# Side-chain substitutions in a minibinder against a DUF4286 family protein

The site considered here, on a DUF4286 family protein from Actinomycetes, mixes charged, polar and nonpolar side chains. A binder must cover the greasy groups closely while offering partners to any polar groups that it strips of water.

Target sequence: MTTVRKNAILVVSIEVDPVDAEELHRWYDEEHGPERLAMPGFVSLRRFRAHDNPNRFLALYELEYPEAATSPEYMSQVQSQWARDVMAKWKQWDRNVWIELTSNDR

Starting 90-residue minibinder: MYEEIVEIMELALERLVGDELSDRTRERIERAIELFAALYLESSGGEPPSKEELAAALWNMILEYHPGSEVTLEETEEEIEEVVEEVAGR

Modelled complex:
């Protein structure tokens, strides 16, 4: 029995006002990152700041398979009031799951 | 069973936040609903989600795709319950 691997990433981009950035980072570090990494199929989380915009951030999750980000386990998790408060401050955001097409080394 | 789950969640979505959603956000949440229903039934062997599970999932989808919504979990639970009764009564 062979399972075909489908490498995928979940990418969330977020812009906040400068005064809200520290709470966003604390929420990711203390609650949201750990919660997502405990879900089946979530392998790692890397977070980035936009080079040209100090208030725009990216969360990149490596997934074992794209369905990890739409699974019943993922979708049924009740998020905290803190999560709601943090997300209410997002000025712009986008969320996408991407499936790997190729992997090239240099 | 799949169609009923999707119908319940989509009706509740529209009643809760339908006037707030762009076409793109609506389509994305509706897609998530379809995937949830299909995957849940596959994993449960055909057993439908409870009302509580439907509400948690829908509320989570609203948070994920429409962050900043003021809809509460309690309001979502109430709407799911109302829609379930309406669908069952047809």
């Amino acid at each position: 029995m062979t399972t075909v691997r489908k490498n995928a990433i979940l990418v969330v981009s977020i812009e906040v006002d400068p005064v809200d950035a520290e709470e966003l980072h604390r929420w990711y570090d203390e609650e949201h990152g750990p919660e997502r990494l405990a879900m089946p199929g979530f392998v790692s989380l890397r977070r980035f700041r936009a080079h040209d915009n100090p208030n725009r951030f990216l969360a990149l999750y490596e997934l074992e398979y794209p369905e990890a980000a739409t699974s019943p386990e993922y979708m049924s998790q009740v998020q905290s009031q803190w999560a709601r408060d943090v997300m209410a401050k997002w000025k712009q955001w986008d969320r996408n799951v991407w499936i790997e097409l190729t992997s090239n080394d240099r | 069973m799949y169609e009923e789950i999707v119908e319940i969640m989509e009706l509740a979505l529209e009643r809760l936040v339908g006037d707030e959603l762009s076409d793109r956000t609506r389509e994305r949440i509706e897609r998530a609903i379809e995937l949830f229903a299909a995957l849940y039934l596959e994993s449960s062997g055909g057993e439908p989600p409870s009302k509580e599970e439907l509400a948690a999932a829908l509320w989570n989808m609203i948070l994920e795709y429409h962050p900043g919504s003021e809809v509460t979990l309690e309001e979502t639970e109430e709407e799911i319950e109302e829609v379930v009764e309406e669908v069952a009564g047809r």

All structures and binding changes came from computational prediction, and none was measured in the laboratory. Each variant was built on, and compared with, the best design so far, termed the baseline. The first baseline was the starting design, which had no reliable placement on the target.

## 1. R28K

For R28K, in the binder's second helix, predicted binding showed essentially no change from the baseline. The lysine was modelled forming a salt bridge with target D94 and hydrogen bonds to target N96 and the R95 backbone. These plausible contacts brought no advantage, so R28 stayed.

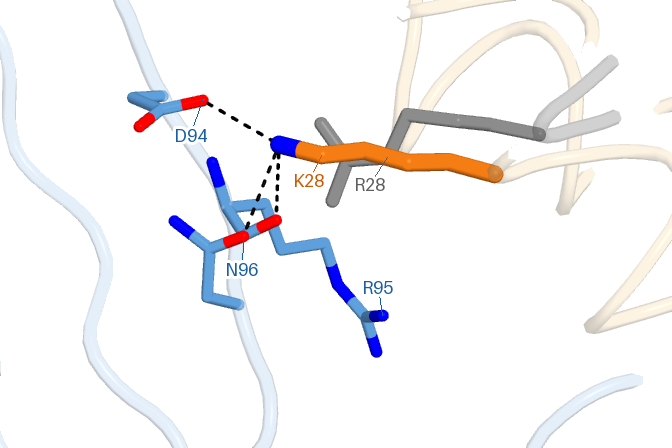
R28K beside target D94, R95 and N96, with the old side chain in gray, the new in orange and target residues in blue. The close-ups each come from a single predicted structure, whose polar contacts are dashed; the description keeps to bonds found in a majority of the models.

## 2. E64D and E70Y

The E64D and E70Y form was predicted to grip the target far more tightly, and became the baseline. In the third helix, D64 formed salt bridges with target R36 and R95, hydrogen-bonded to target Y74, and packed against Y74 and R95. Binder loop residue Y70 made a backbone hydrogen bond to target R84. A short carboxylate plausibly suited the arginine cluster, but the gain could not be assigned to either substitution alone.

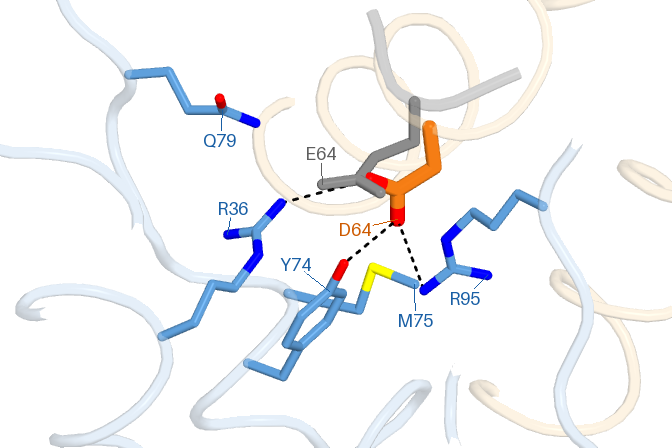
E64D with target R36, Y74, M75, Q79 and R95.

## 3. R24S and A32Q

With R24S and A32Q, both in the second helix, predicted affinity was essentially unaltered. Serine gave up the salt bridge from R24 to target D94, while glutamine hydrogen-bonded to target T70, which alanine had only grazed. The effects may have cancelled, or both may have been small. Neither substitution was kept.

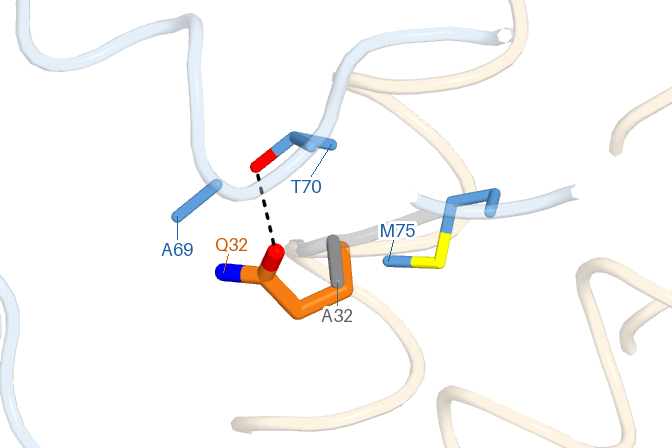
A32Q with target A69, T70 and M75.

## 4. Y70K

In the model, binding after Y70K moved neither up nor down. Lysine preserved the backbone hydrogen bond to target R84, although binder L63 stopped packing against that arginine. The aromatic ring thus seemed dispensable, as expected for a main-chain contact. The baseline retained Y70.

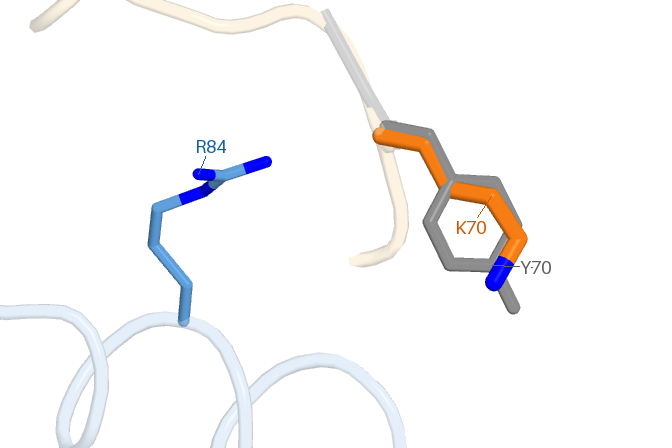
Y70K beside target R84.

## 5. F36W

The consequence of F36W, in the second helix, was improved predicted binding. Phenylalanine had packed against target M75, whereas tryptophan reached both M75 and target T70. The larger ring probably covered this patch more fully, even though binder A57 lost its packing on M75. W36 entered the baseline.

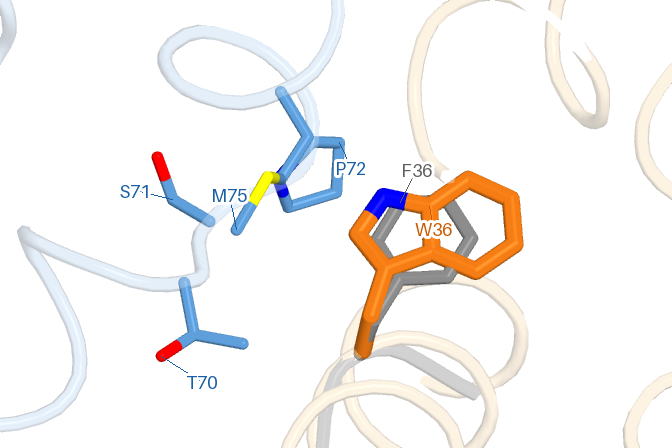
F36W with target T70, S71, P72 and M75.

## 6. L35Y

L35Y produced a large regression in predicted binding and was discarded. Leucine, in the second helix, had packed against target T70, but tyrosine scarcely reached it, and binder L39 lost its packing on target E67 and T70. The long, rigid ring apparently could not fit where leucine had, and unsettled the next helical turn.

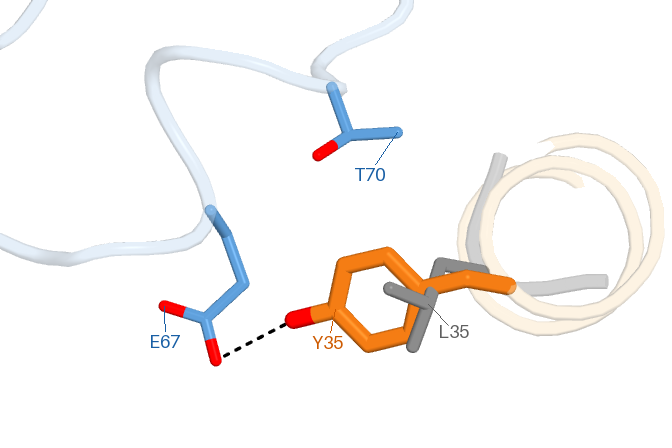
L35Y with target E67 and T70.

## 7. D64E and G68N

The form carrying D64E and G68N was predicted to hold the target less tightly, and was set aside. Glutamate reproduced the aspartate's contacts with target R36, Y74 and R95. In the binder's loop, asparagine packed against target W93, where glycine had only brushed target M87. These contacts did not explain the decline. Either the longer acid or the loss of glycine's backbone freedom could have introduced strain.

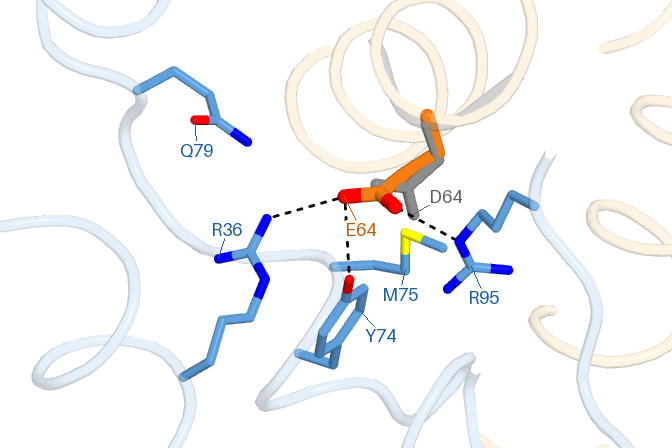
D64E with target R36, Y74, M75, Q79 and R95.

## 8. V71S

Computed affinity for V71S was largely unaltered, and valine was retained. Both residues made a backbone hydrogen bond from the binder's loop to target R84, although binder S69 lost its own backbone bond to R84 in the variant. Here too, the side chain seemed to matter little.

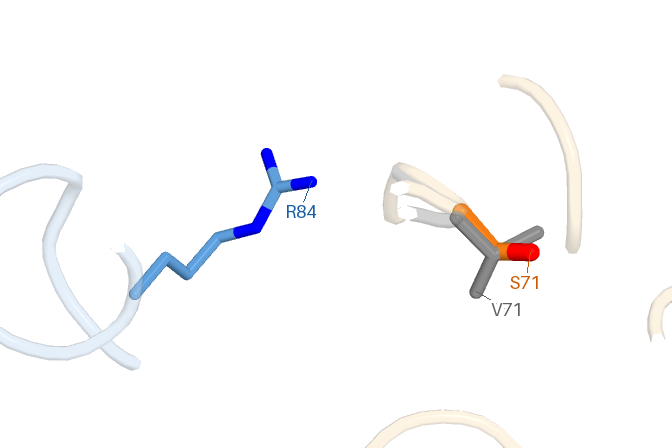
V71S beside target R84.

## 9. Y65D

Modelled binding moved downward after Y65D, which was not adopted. Tyrosine, in the third helix, had both packed against target R95 and hydrogen-bonded to it. Aspartate merely grazed target W93, and the salt bridge from binder R28 to target D94 also disappeared. Despite its complementary charge, the acid was probably too short to replace a ring lying against the arginine.

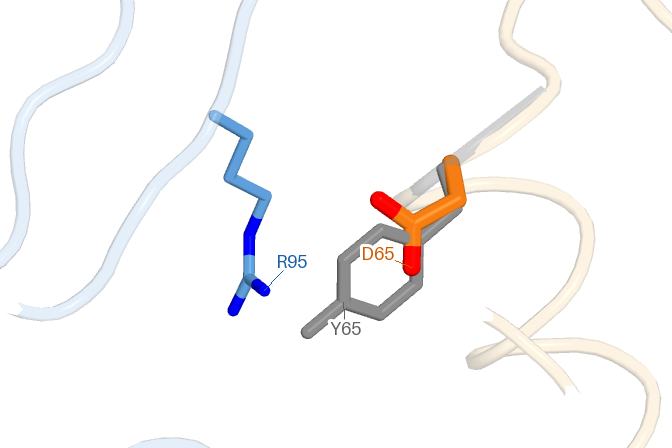
Y65D beside target R95.

## 10. A32Y

With A32Y, predicted binding worsened, and alanine stayed. Where alanine had just touched target T70, tyrosine packed against target T70, M75 and R95 and hydrogen-bonded to R95 and the target A69 backbone. Binder A57 regained packing on M75 but lost its main-chain hydrogen bond to it, while binder L39 and Y40 lost their packing on target T70 and P72, respectively. The bulky ring seemed to win its contacts by displacing those of its neighbours.

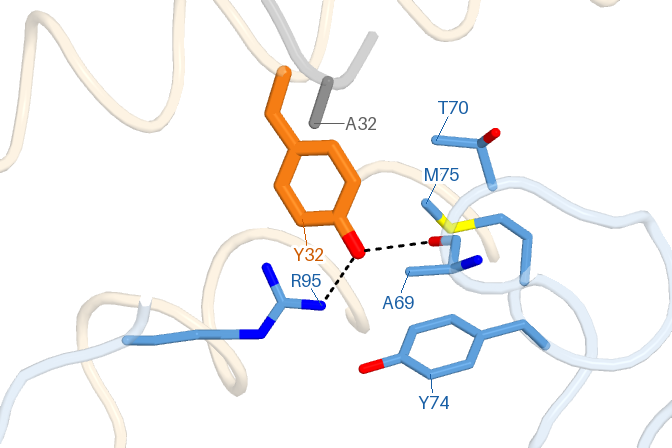
A32Y with target A69, T70, Y74, M75 and R95.

## 11. A56T

A56T, in the third helix, gave a predicted improvement over the baseline and was carried forward. Alanine had made only glancing contact with target M75 and S76, whereas threonine packed against S76. Its small, branched side chain plausibly filled a gap beside the serine without crowding it.

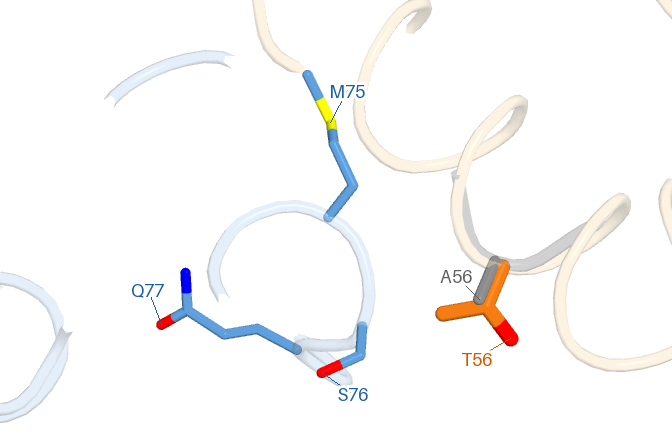
A56T with target M75, S76 and Q77.

## 12. R28N and W36P

The R28N and W36P form was predicted to grip far less tightly, and was rejected. R28 had engaged target D94, N96 and the R95 backbone, and W36 had covered target T70 and M75, but the variant could no longer be placed reliably. Asparagine removed charge and reach, while proline removed the ring and probably distorted the second helix. Their separate costs remained unknown.

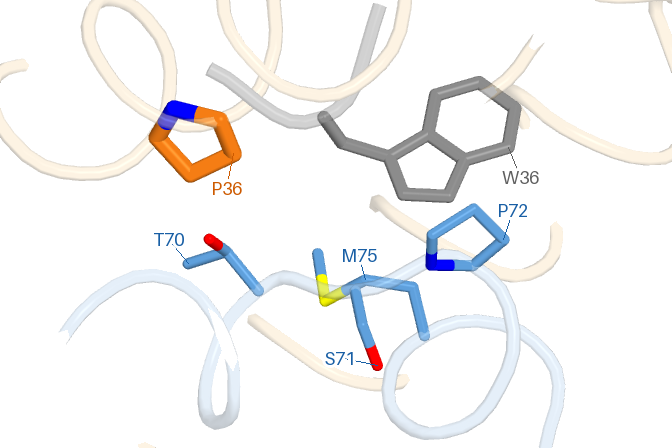
W36P with target T70, S71, P72 and M75.

## 13. Y70M

Y70M left the expected affinity about where it was, and was not kept. The backbone hydrogen bond to target R84 persisted, and binder L63 gained packing on that residue. Tyrosine, lysine and methionine were therefore apparently interchangeable at this loop position.

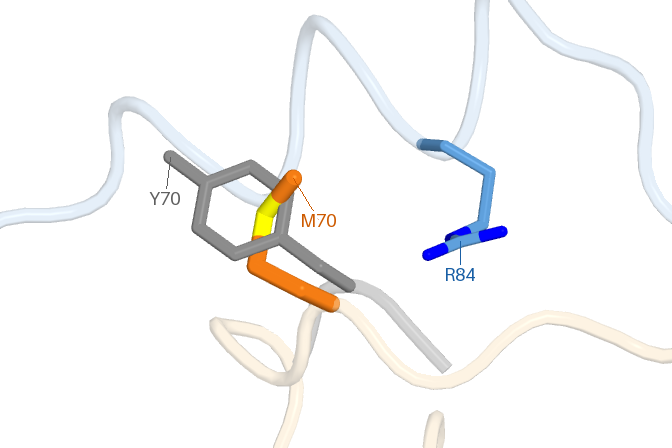
Y70M beside target R84.

## 14. A38P

According to the model, A38P shifted binding in neither direction. Neither residue contacted the target steadily. Elsewhere, binder L63 gained packing on target R84 and binder W36 lost it on target T70. The contacts did not explain why proline was tolerated within the second helix, and alanine remained.

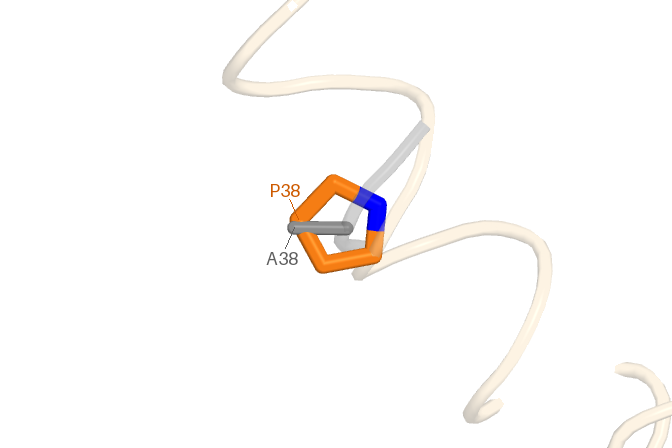
A38P, with no target residue near enough to be drawn.

## 15. T72E

Following T72E, predicted binding held steady, so the baseline stood. Threonine, in the binder's loop, had lightly touched target R84. Glutamate formed a salt bridge with it, and binder L63 also packed against it. The new ion pair may only have repaid the cost of shedding water and ordering flexible side chains.

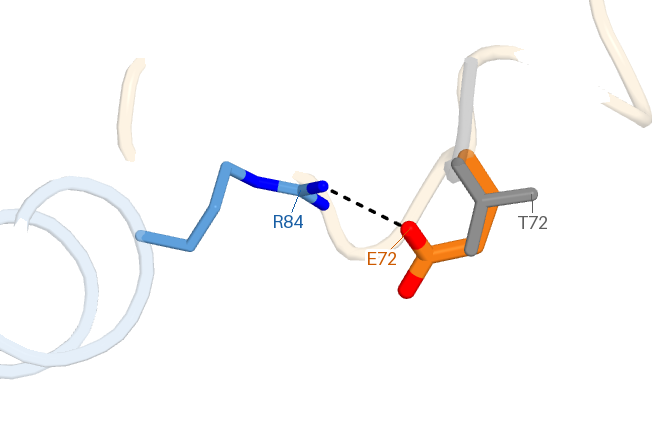
T72E beside target R84.

## 16. A32S and T76A

A32S with T76A brought no appreciable change in computed binding, and neither was adopted. Serine skimmed target T70 and M75, much as alanine had skimmed T70. Binder position 76, in the fourth helix, had no stable target contact before or after. Unlike tyrosine, serine at position 32 appeared small enough to leave its neighbours undisturbed.

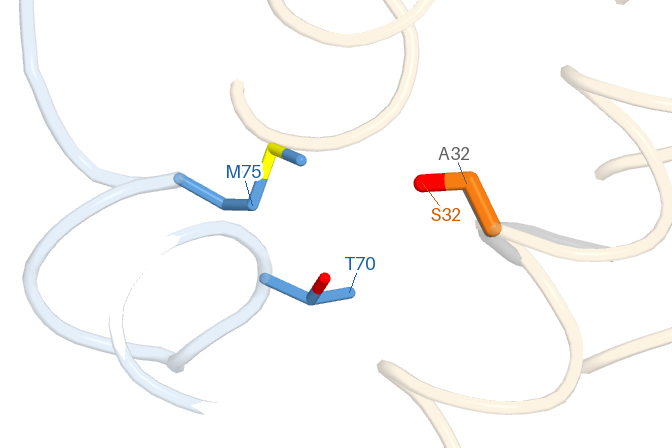
A32S with target T70 and M75.

## 17. S43A and E81K

The S43A and E81K form was predicted to grip just as tightly, and did not replace the baseline. In the second helix, alanine lost the serine's faint contact with target P72. Binder position 81, in the fourth helix, made no steady contact with either charge. Both positions seemed peripheral.

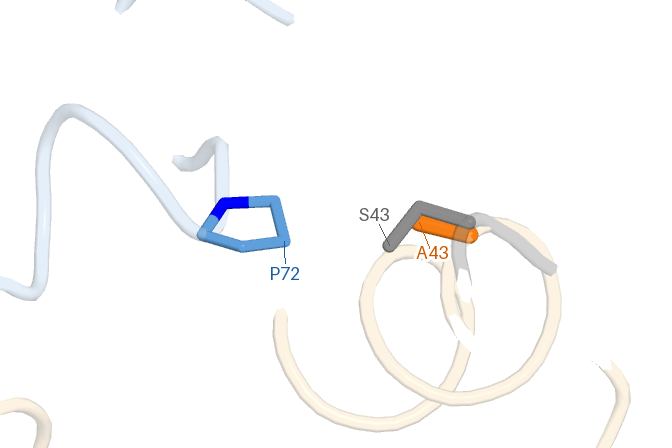
S43A beside target P72.

## The best design and the preferences of the site

The best design combined F36W, A56T, E64D and E70Y. It had a confidently modelled interface and was predicted to bind far better than the starting design.

Its sequence was: MYEEIVEIMELALERLVGDELSDRTRERIERAIELWAALYLESSGGEPPSKEELATALWNMILDYHPGSYVTLEETEEEIEEVVEEVAGR

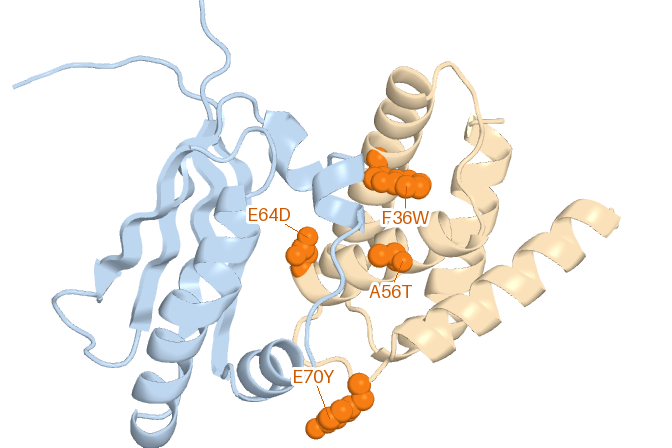
The final complex, with the target in pale blue, the binder in pale orange and side chains differing from the start as orange spheres.

The predictions favored an interface carried mainly by the binder's second and third helices. On the second, leucine at 35 and tryptophan at 36 suited target T70 and M75, with binder L39 and Y40 extending the packing to target E67 and P72. Binder R28 supplied a long, positive partner for target D94. On the third, the favored arrangement was a small, branched threonine at 56 against target S76, an aspartate at 64 between target R36 and R95, and a tyrosine at 65 along R95. Binder W59, N60, M61, L63, P67 and L73 contacted the target between M75 and W93, but were never varied.

The loop at binder positions 70 and 71 met target R84 through its backbone and accepted varied side chains. The predictions disfavored tyrosine at binder positions 32 and 35, aspartate at 65, and the pairs D64E with G68N and R28N with W36P. Overall, they favored modest additions of bulk that left the neighbouring packing largely intact.